Scientist: The target is a methyl-accepting chemotaxis protein from Pseudomonadaceae: LAPGDGVVQTLAGESQQIGSVLDVIRSIAEQTNLLALNAAIEAARAGEAGRGFAVVADEVRSLAQRTRSATDEIVAIVGSLGDSSVQAQSSMSGASEQAHTLEQDTQAVIEALGALDESLQGVHAMAFQIAAAAEQQAATTQEVNQHMHRLSDMTVENRKTAAHTRDCGEHLRRVAGSQEELVAQFKL

The starting minibinder is: DDKKEIIERLKKLLEEIDALIEKLKKLKKKSKKNGDDKIISELIEILIIALEIQKRAIESLLRMFMN

Predicted complex (target, then binder):
């Protein structure tokens, strides 16, 4: 944005140069107006010999007055251009400030991306810990399955033991019955 | 458009100046042939010089607007 500032400074310098030349033109026009007036007076004093000169002297005076008027109008126009240059400089200064802010914002983004990278490395480390925990859960699930298999075997074995106990009970009942019959034979 | 108007005005002033210088040169030439008043001849020469100086200043201003 420095080249933009240089262009605006050049326009301001050119406006000052134009103003200086306009002052010179106005001064010369004022002097020419007075010279033409003096020439018209001397032409009148010369009578017939000065008639052609008097006409041209009056034309020179008229030109001097129009030149001064035109110079005044150009001064106003140059002033308006100067105001436009000031507005352009203000806009460029604002753009320069915005560029500076953008540079600062960009640095803040770079720092935030660094912090995000650190957070992602932490997430990656936690993902490894989760994977290890999942492997341990799979091993524990397999062990629980083995325990369930052993419980099933124990239930089958308990049923066999219960059936054996029932059979023993029926056998004892028969033996007790035979003992009652034997005792009854001795009485009576 | 303002710049173009300024250029046009300056060019018209230069044309008028050239026309007046030419008229004054013709009057100077007639004055020498007729032996007219020395004062009038000197005033003609002074007006020509003043107009030529004005012409140079306006030409300088015109060049500033055209570039």
């Amino acid at each position: 944005l420095a080249p933009g500032d240089g262009v605006v400074q050049t326009l301001a310098g050119e406006s000052q140069q134009i103003g200086s030349v306009l002052d010179v033109i106005r001064s010369i026009a004022e002097q020419t107006n007075l010279l033409a007036l003096n020439a018209a007076i001397e032409a009148a004093r010369a009578g017939e010999a000065g008639r052609g000169f008097a006409v041209v002297a009056d034309e020179v005076r008229s030109l001097a007055q129009r030149t001064r008027s035109a110079t005044d109008e150009i001064v106003a126009i140059v002033g308006s251009l100067g105001d436009s240059s000031v507005q352009a400089q203000s806009s460029m200064s604002g753009a320069s400030e915005q560029a500076h802010t953008l540079e600062q914002d960009t640095q803040a983004v770079i720092e935030a991306l660094g912090a995000l990278d650190e957070s992602l490395q932490g997430v990656h480390a936690m993902a490894f810990q989760i994977a290890a925990a999942a492997e341990q859960q799979a091993a524990t699930t397999q062990e629980v399955n083995q325990h369930m298999h052993r419980l099933s075997d124990m239930t089958v074995e308990n049923r066999k033991t219960a059936a054996h106990t029932r059979d023993c009970g029926e056998h004892l009942r028969r033996v007790a019955g035979s003992q009652e019959e034997l005792v009854a034979q001795f009485k009576l | 458009d303002d710049k173009k108007e300024i250029i046009e005005r300056l060019k018209k002033l230069l044309e008028e100046i050239d026309a007046l210088i030419e008229k004054l040169k013709k009057l100077k030439k007639k004055s020498k042939k007729n032996g007219d008043d020395k004062i009038i001849s000197e005033l003609i020469e002074i007006l020509i010089i003043a107009l030529e100086i004005q012409k140079r200043a306006i030409e300088s201003l015109l060049r500033m607007f055209m570039n």

Colleague: Every structure and every effect on binding here is a computed prediction, with nothing measured in an assay.

Scientist: The binder's Ile53 rests against the target's Ile28. Which direction does binding move with Ile53→Glu?

Colleague: Downward, by prediction, so the starting design remains the parent. The candidate has no reliably placed complex. A charged carboxylate is probably a poor partner for the nonpolar Ile28.

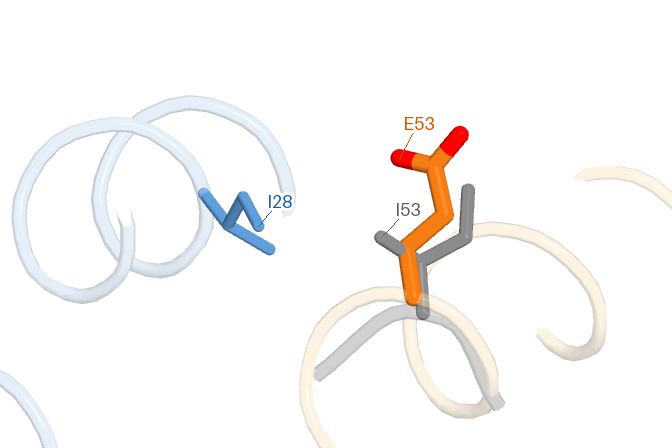
Ile53→Glu, with the old side chain in gray, the new one in orange and the target's Ile28 in blue. Only one of the repeated predictions is pictured each time, with dashes for its possible hydrogen bonds; the text counts only contacts that most of the models share.

Scientist: Binder Leu20 touches target Glu59, Val60 and Leu63, while binder Leu61 meets target Val21, Leu22 and Ile25. Characterise the effect of Leu20→Glu with Leu61→Tyr.

Colleague: Unfavourable: predicted binding suffers, the pose is uncertain, and neither is kept. Glutamate might repel Glu59, or tyrosine might crowd its hydrophobic patch, but their effects cannot be separated.

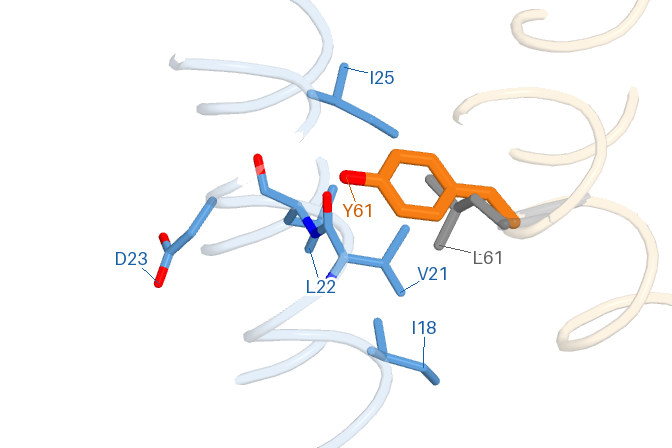
Leu61→Tyr, laid onto the parent's pose, near target Ile18, Val21, Leu22 and Ile25.

Scientist: Binder Gln54 also lies against target Ile28. Does the Gln54→Val candidate hold on as well as the parent?

Colleague: No, it is expected to hold on less well, so glutamine stays. No dependable arrangement emerges. Valine is shorter, lacks side-chain hydrogen bonding and suits helices less, any of which could matter.

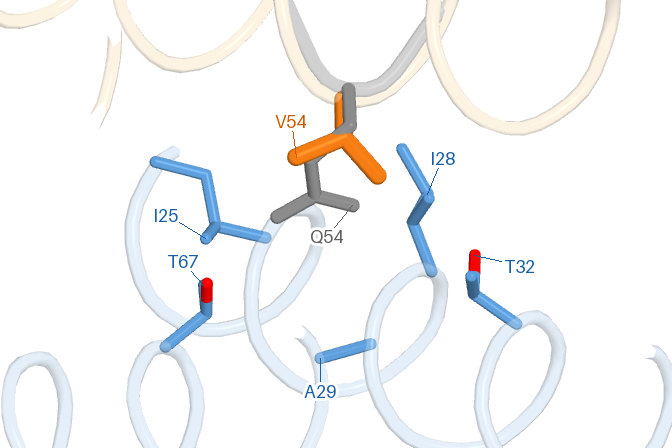
Gln54→Val, laid onto the parent's pose, near target Ile25, Ile28, Ala29, Thr32 and Thr67.

Scientist: Binder Leu27, in the first helix, contacts target Gly52, Phe53 and Val56. What happens if we go with Leu27→Glu?

Colleague: Modelled binding improves, and this becomes the parent. Glu27 lets go of Val56, still touches Gly52 and Phe53, and hydrogen-bonds to the Phe53 backbone. Binder Gln54 also gains a hydrogen bond to the backbone of target Ala29. The carboxylate plausibly helps by satisfying a backbone group that leucine's side chain cannot.

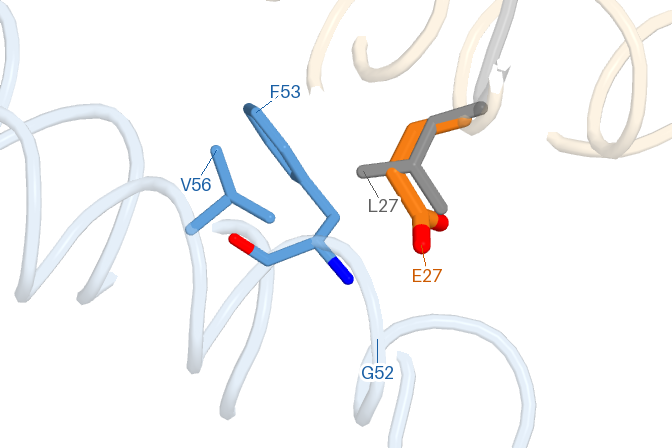
Leu27→Glu beside target Gly52, Phe53 and Val56.

Scientist: Binder Ala57 sits against target Ile25. Would Ala57→Met count as affinity-maturing?

Colleague: No, it erodes predicted affinity and is dropped. The binder cannot be placed with confidence. Alanine may allow a close approach between helices that the longer methionine obstructs.

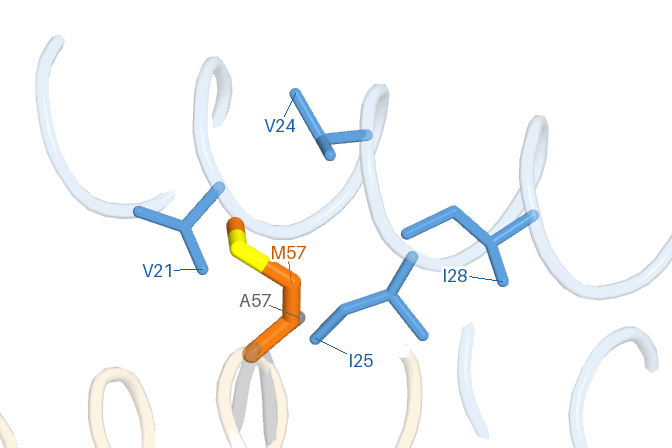
Ala57→Met beside target Val21, Val24, Ile25 and Ile28.

Scientist: Binder Lys23 leans on target Val56 and forms a salt bridge with target Glu59. Which way does binding move with Lys23→Leu?

Colleague: Sharply downward in the prediction, with no trustworthy pose, so the parent stands. Lysine offers a hydrocarbon stem to the valine and a positive tip to the glutamate. Leucine can supply only the nonpolar part, which likely explains the loss.

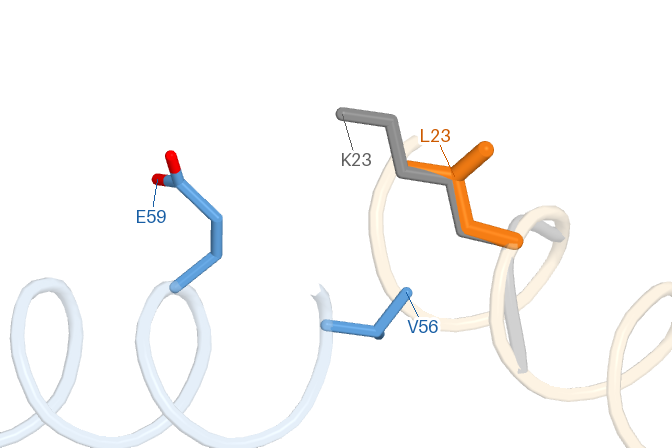
Lys23→Leu beside target Val56 and Glu59.

Scientist: Binder Glu27 touches target Gly52 and Phe53, bonding to the latter's backbone, and binder Ala57 meets target Ile25. How would you characterise Glu27→Met together with Ala57→Met?

Colleague: Very unfavourable: computed binding suffers greatly, the complex is unresolved, and both are discarded. The drop exceeds that for Ala57→Met alone, suggesting an added cost at position 27, perhaps from losing the backbone hydrogen bond.

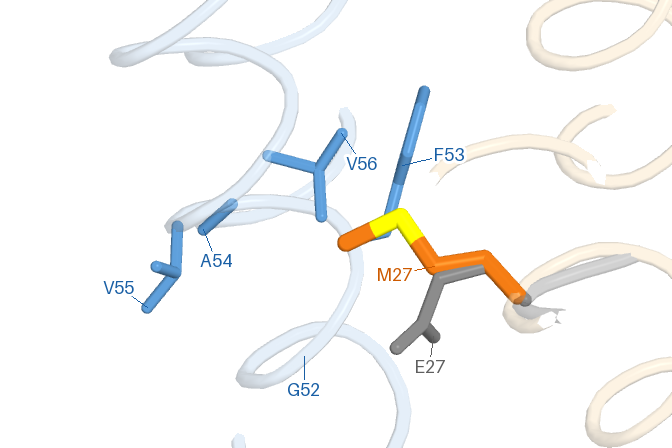
Glu27→Met, laid onto the parent's pose, near target Gly52, Phe53 and Val56.

Scientist: Binder Leu51, in the second helix, contacts target Val60. Does the Leu51→Pro candidate still hold onto the target as well?

Colleague: No, its predicted hold is far weaker, and leucine stays. Its placement is too uncertain to read contacts from. Proline lacks the backbone amide hydrogen that a helix relies on, so it probably distorts the helix besides removing leucine's contact.

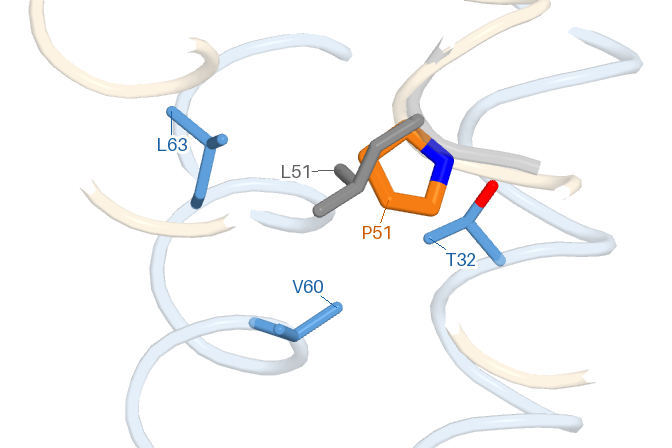
Leu51→Pro, laid onto the parent's pose, near target Thr32, Val60 and Leu63.

Scientist: Binder Ile58 touches target Ile25. What happens to binding with Ile58→Pro?

Colleague: It is predicted to get much weaker, again without a credible bound arrangement, so the parent is unchanged. A proline here likely disrupts the stretch of helix that presents binder Leu61, Met64 and Phe65 to the target.

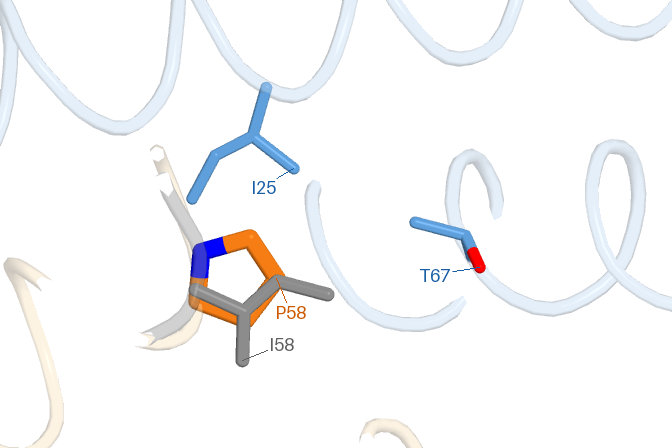
Ile58→Pro, laid onto the parent's pose, near target Ile25 and Thr67.

Scientist: Binder Ile39 lies against target Glu42. Would Ile39→Arg be an affinity-maturing substitution?

Colleague: Yes, predicted affinity rises greatly, making this the new parent. Arg39 keeps the contact and adds a salt bridge to Glu42. Further along, binder Leu47 now reaches target Val60, and binder Ala50 meets target Thr32. Arginine suits an acidic neighbour, but the gain could also reflect better seating of the whole helix, so the salt bridge need not be the cause.

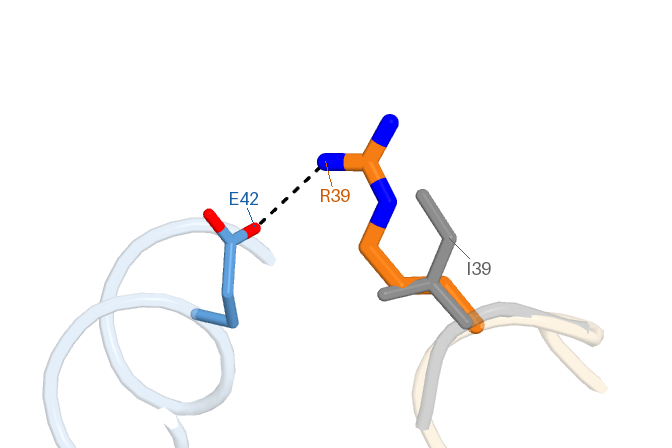
Ile39→Arg beside target Glu42.

Scientist: Binder Glu5 has no lasting contact with the target, and binder Ala50 touches target Thr32. Where does binding go with Glu5→Arg plus Ala50→Ser?

Colleague: Upward, as modelled, and both pass into the parent. Arg5 finds no steady partner either, while Ser50 hydrogen-bonds to Thr32. Pairing the hydroxyl groups is a plausible benefit, though the charge reversal at position 5 could contribute, and neither can take the credit alone.

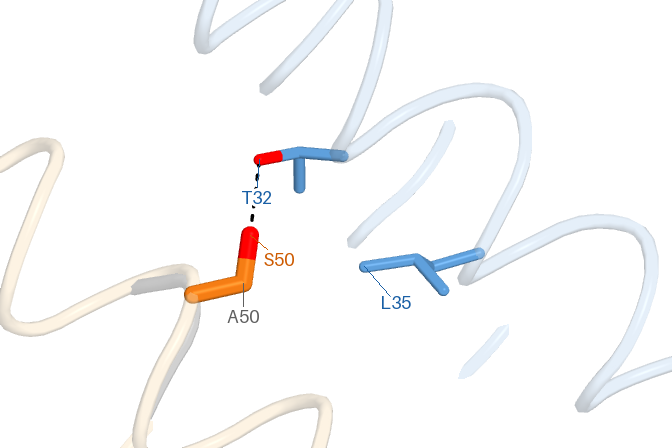
Ala50→Ser beside target Thr32 and Leu35.

Scientist: Binder Ser41 makes no consistent contact with the target. Characterise the effect of Ser41→Lys.

Colleague: Neutral: predicted binding is essentially unaltered, and the parent keeps serine. Lysine does not engage the target either, presumably because this position lies outside the binding face.

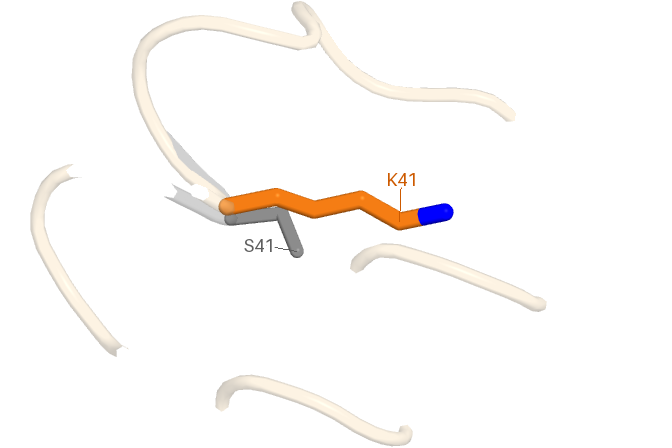
Ser41→Lys, with no target residue close enough to be drawn.

Scientist: Binder Arg39 has its salt bridge with target Glu42. Does the Arg39→Val candidate hold on as well as before?

Colleague: Yes, about as well by prediction, though the parent retains arginine. Valine only grazes Glu42, so the salt bridge appears dispensable in this parent. The contacts do not explain why arginine does so much better than isoleucine yet no better than valine.

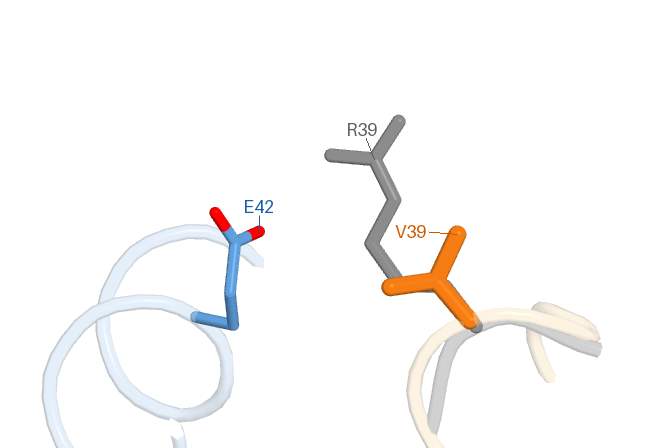
Arg39→Val beside target Glu42.

Scientist: Binder Arg9 rests on target Ala70, and binder Ser50 hydrogen-bonds to target Thr32. What happens if we go with Arg9→Glu and Ser50→Gln?

Colleague: Nothing really; computed binding is roughly unchanged, and neither is adopted. Glu9 still touches Ala70. Gln50 hydrogen-bonds to target Gln31, Thr32 and the Ile28 backbone, and lies against target Thr32 and Leu35, while binder Leu47 loses target Ala57. The extra bonds may only repay the cost of shedding water, or the substitutions may offset each other.

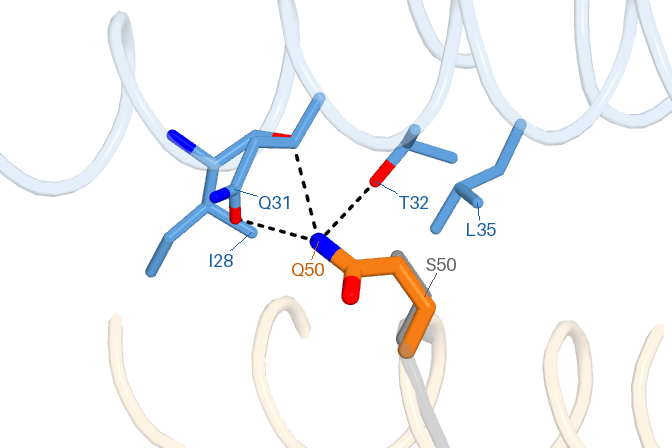
Ser50→Gln beside target Ile28, Gln31, Thr32 and Leu35.

Scientist: Binder Ile46 contacts target Leu35, and binder Leu51 contacts target Val60. Would Ile46→Leu with Leu51→Phe mature affinity?

Colleague: No, the pair severely erodes modelled affinity and is dropped. Leu46 keeps Leu35, and Phe51 reaches target Thr32 and Leu63 as well as Val60. Binder Glu27 and Leu43 pick up target Val56 and Asn38, respectively. However, binder Leu13, Ile17 and Leu24 lose their respective contacts with target Thr67, Leu63 and Phe53, and binder Asp37 comes near the like-charged target Glu42. The bulky ring may lever the first helix away, although a cost from Leu46 cannot be excluded.

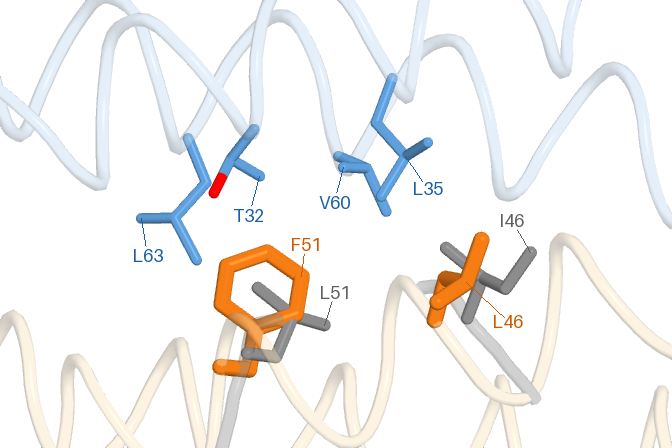
Leu51→Phe and Ile46→Leu beside target Thr32, Leu35, Val60 and Leu63.

Scientist: In the parent, binder Arg9 touches target Ala70. Which direction does binding move with Arg9→Ile?

Colleague: Nowhere much; the prediction stays flat, and the parent stands. Ile9 touches target Ala70 and Glu73, and binder Arg5 forms a salt bridge with that glutamate, but binder Phe65 loses target Ile74. The gains and the loss may roughly cancel.

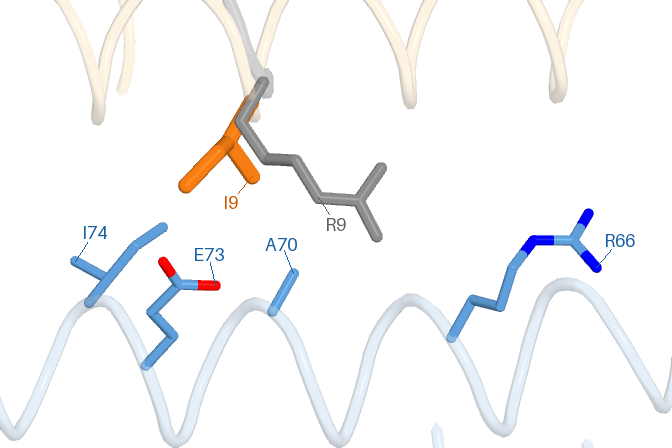
Arg9→Ile beside target Arg66, Ala70, Glu73 and Ile74.

Scientist: Binder Leu61 nestles among target Val21, Leu22 and Ile25. How would you characterise Leu61→Ile?

Colleague: Strongly unfavourable: predicted binding suffers badly, so leucine stays. Ile61 keeps those partners and adds target Ile18, binder Gln54 gains target Thr67, and binder Leu47 loses target Ala57. These contacts do not account for so large a drop. Branching closer to the backbone might fit this helical site less comfortably.

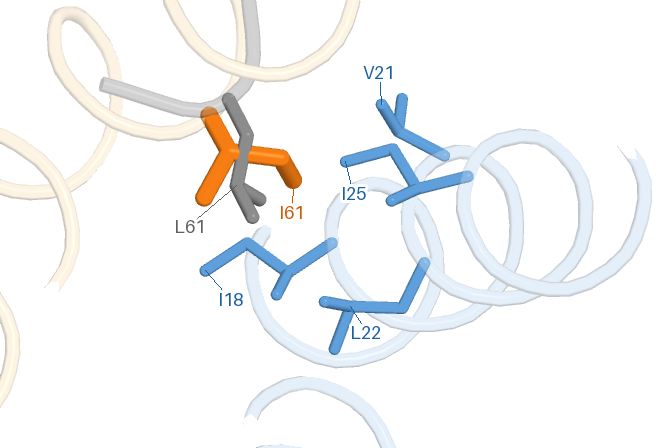
Leu61→Ile beside target Ile18, Val21, Leu22 and Ile25.

Scientist: Which design comes out best overall?

Colleague: The one carrying Glu5→Arg, Leu27→Glu, Ile39→Arg and Ala50→Ser. Its interface is confidently modelled, and it is predicted to bind far better than the starting design. Its sequence is: DDKKRIIERLKKLLEEIDALIEKLKKEKKKSKKNGDDKRISELIEILIISLEIQKRAIESLLRMFMN

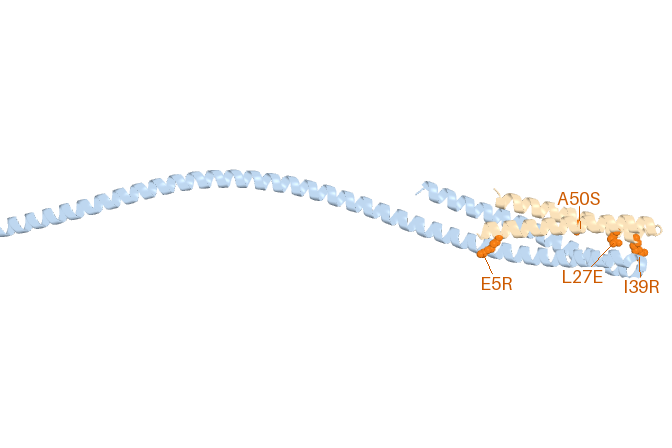
The final complex, with the target in pale blue, the binder in pale orange and the side chains that differ from the start as orange spheres.

Scientist: So what does this target want from a binder?

Colleague: The predictions favour two intact helices presenting a long hydrophobic face. On the binder's first helix, Ile6, Leu10, Ile17, Leu20 and Leu24 cover the target from Ile77 back to Phe53. On the second, Leu43, Leu47, Leu51, Ile53, Ile58, Leu61 and Phe65 meet a surface including target Phe53, Leu35, Val60, Ile28, Ile25 and Ile18. Shape seems to matter as much as oiliness, with a small alanine preferred at binder position 57, leucine at 61 and glutamine over valine at 54.

Around that face, they favour polar groups with matching partners: binder Lys23 for target Glu59, binder Glu27 for the target's Phe53 backbone, and possibly a hydrogen-bonding side chain at binder position 50 for target Thr32. Arginine or valine serves at binder position 39, and positions 9 and 41 tolerate the substitutions tried.

They argue against proline in the second helix, extra bulk at 57 and perhaps 51, and a negative charge facing target Ile28. Added contacts alone are a poor guide, since a candidate can touch new target residues while its predicted binding stays flat or falls.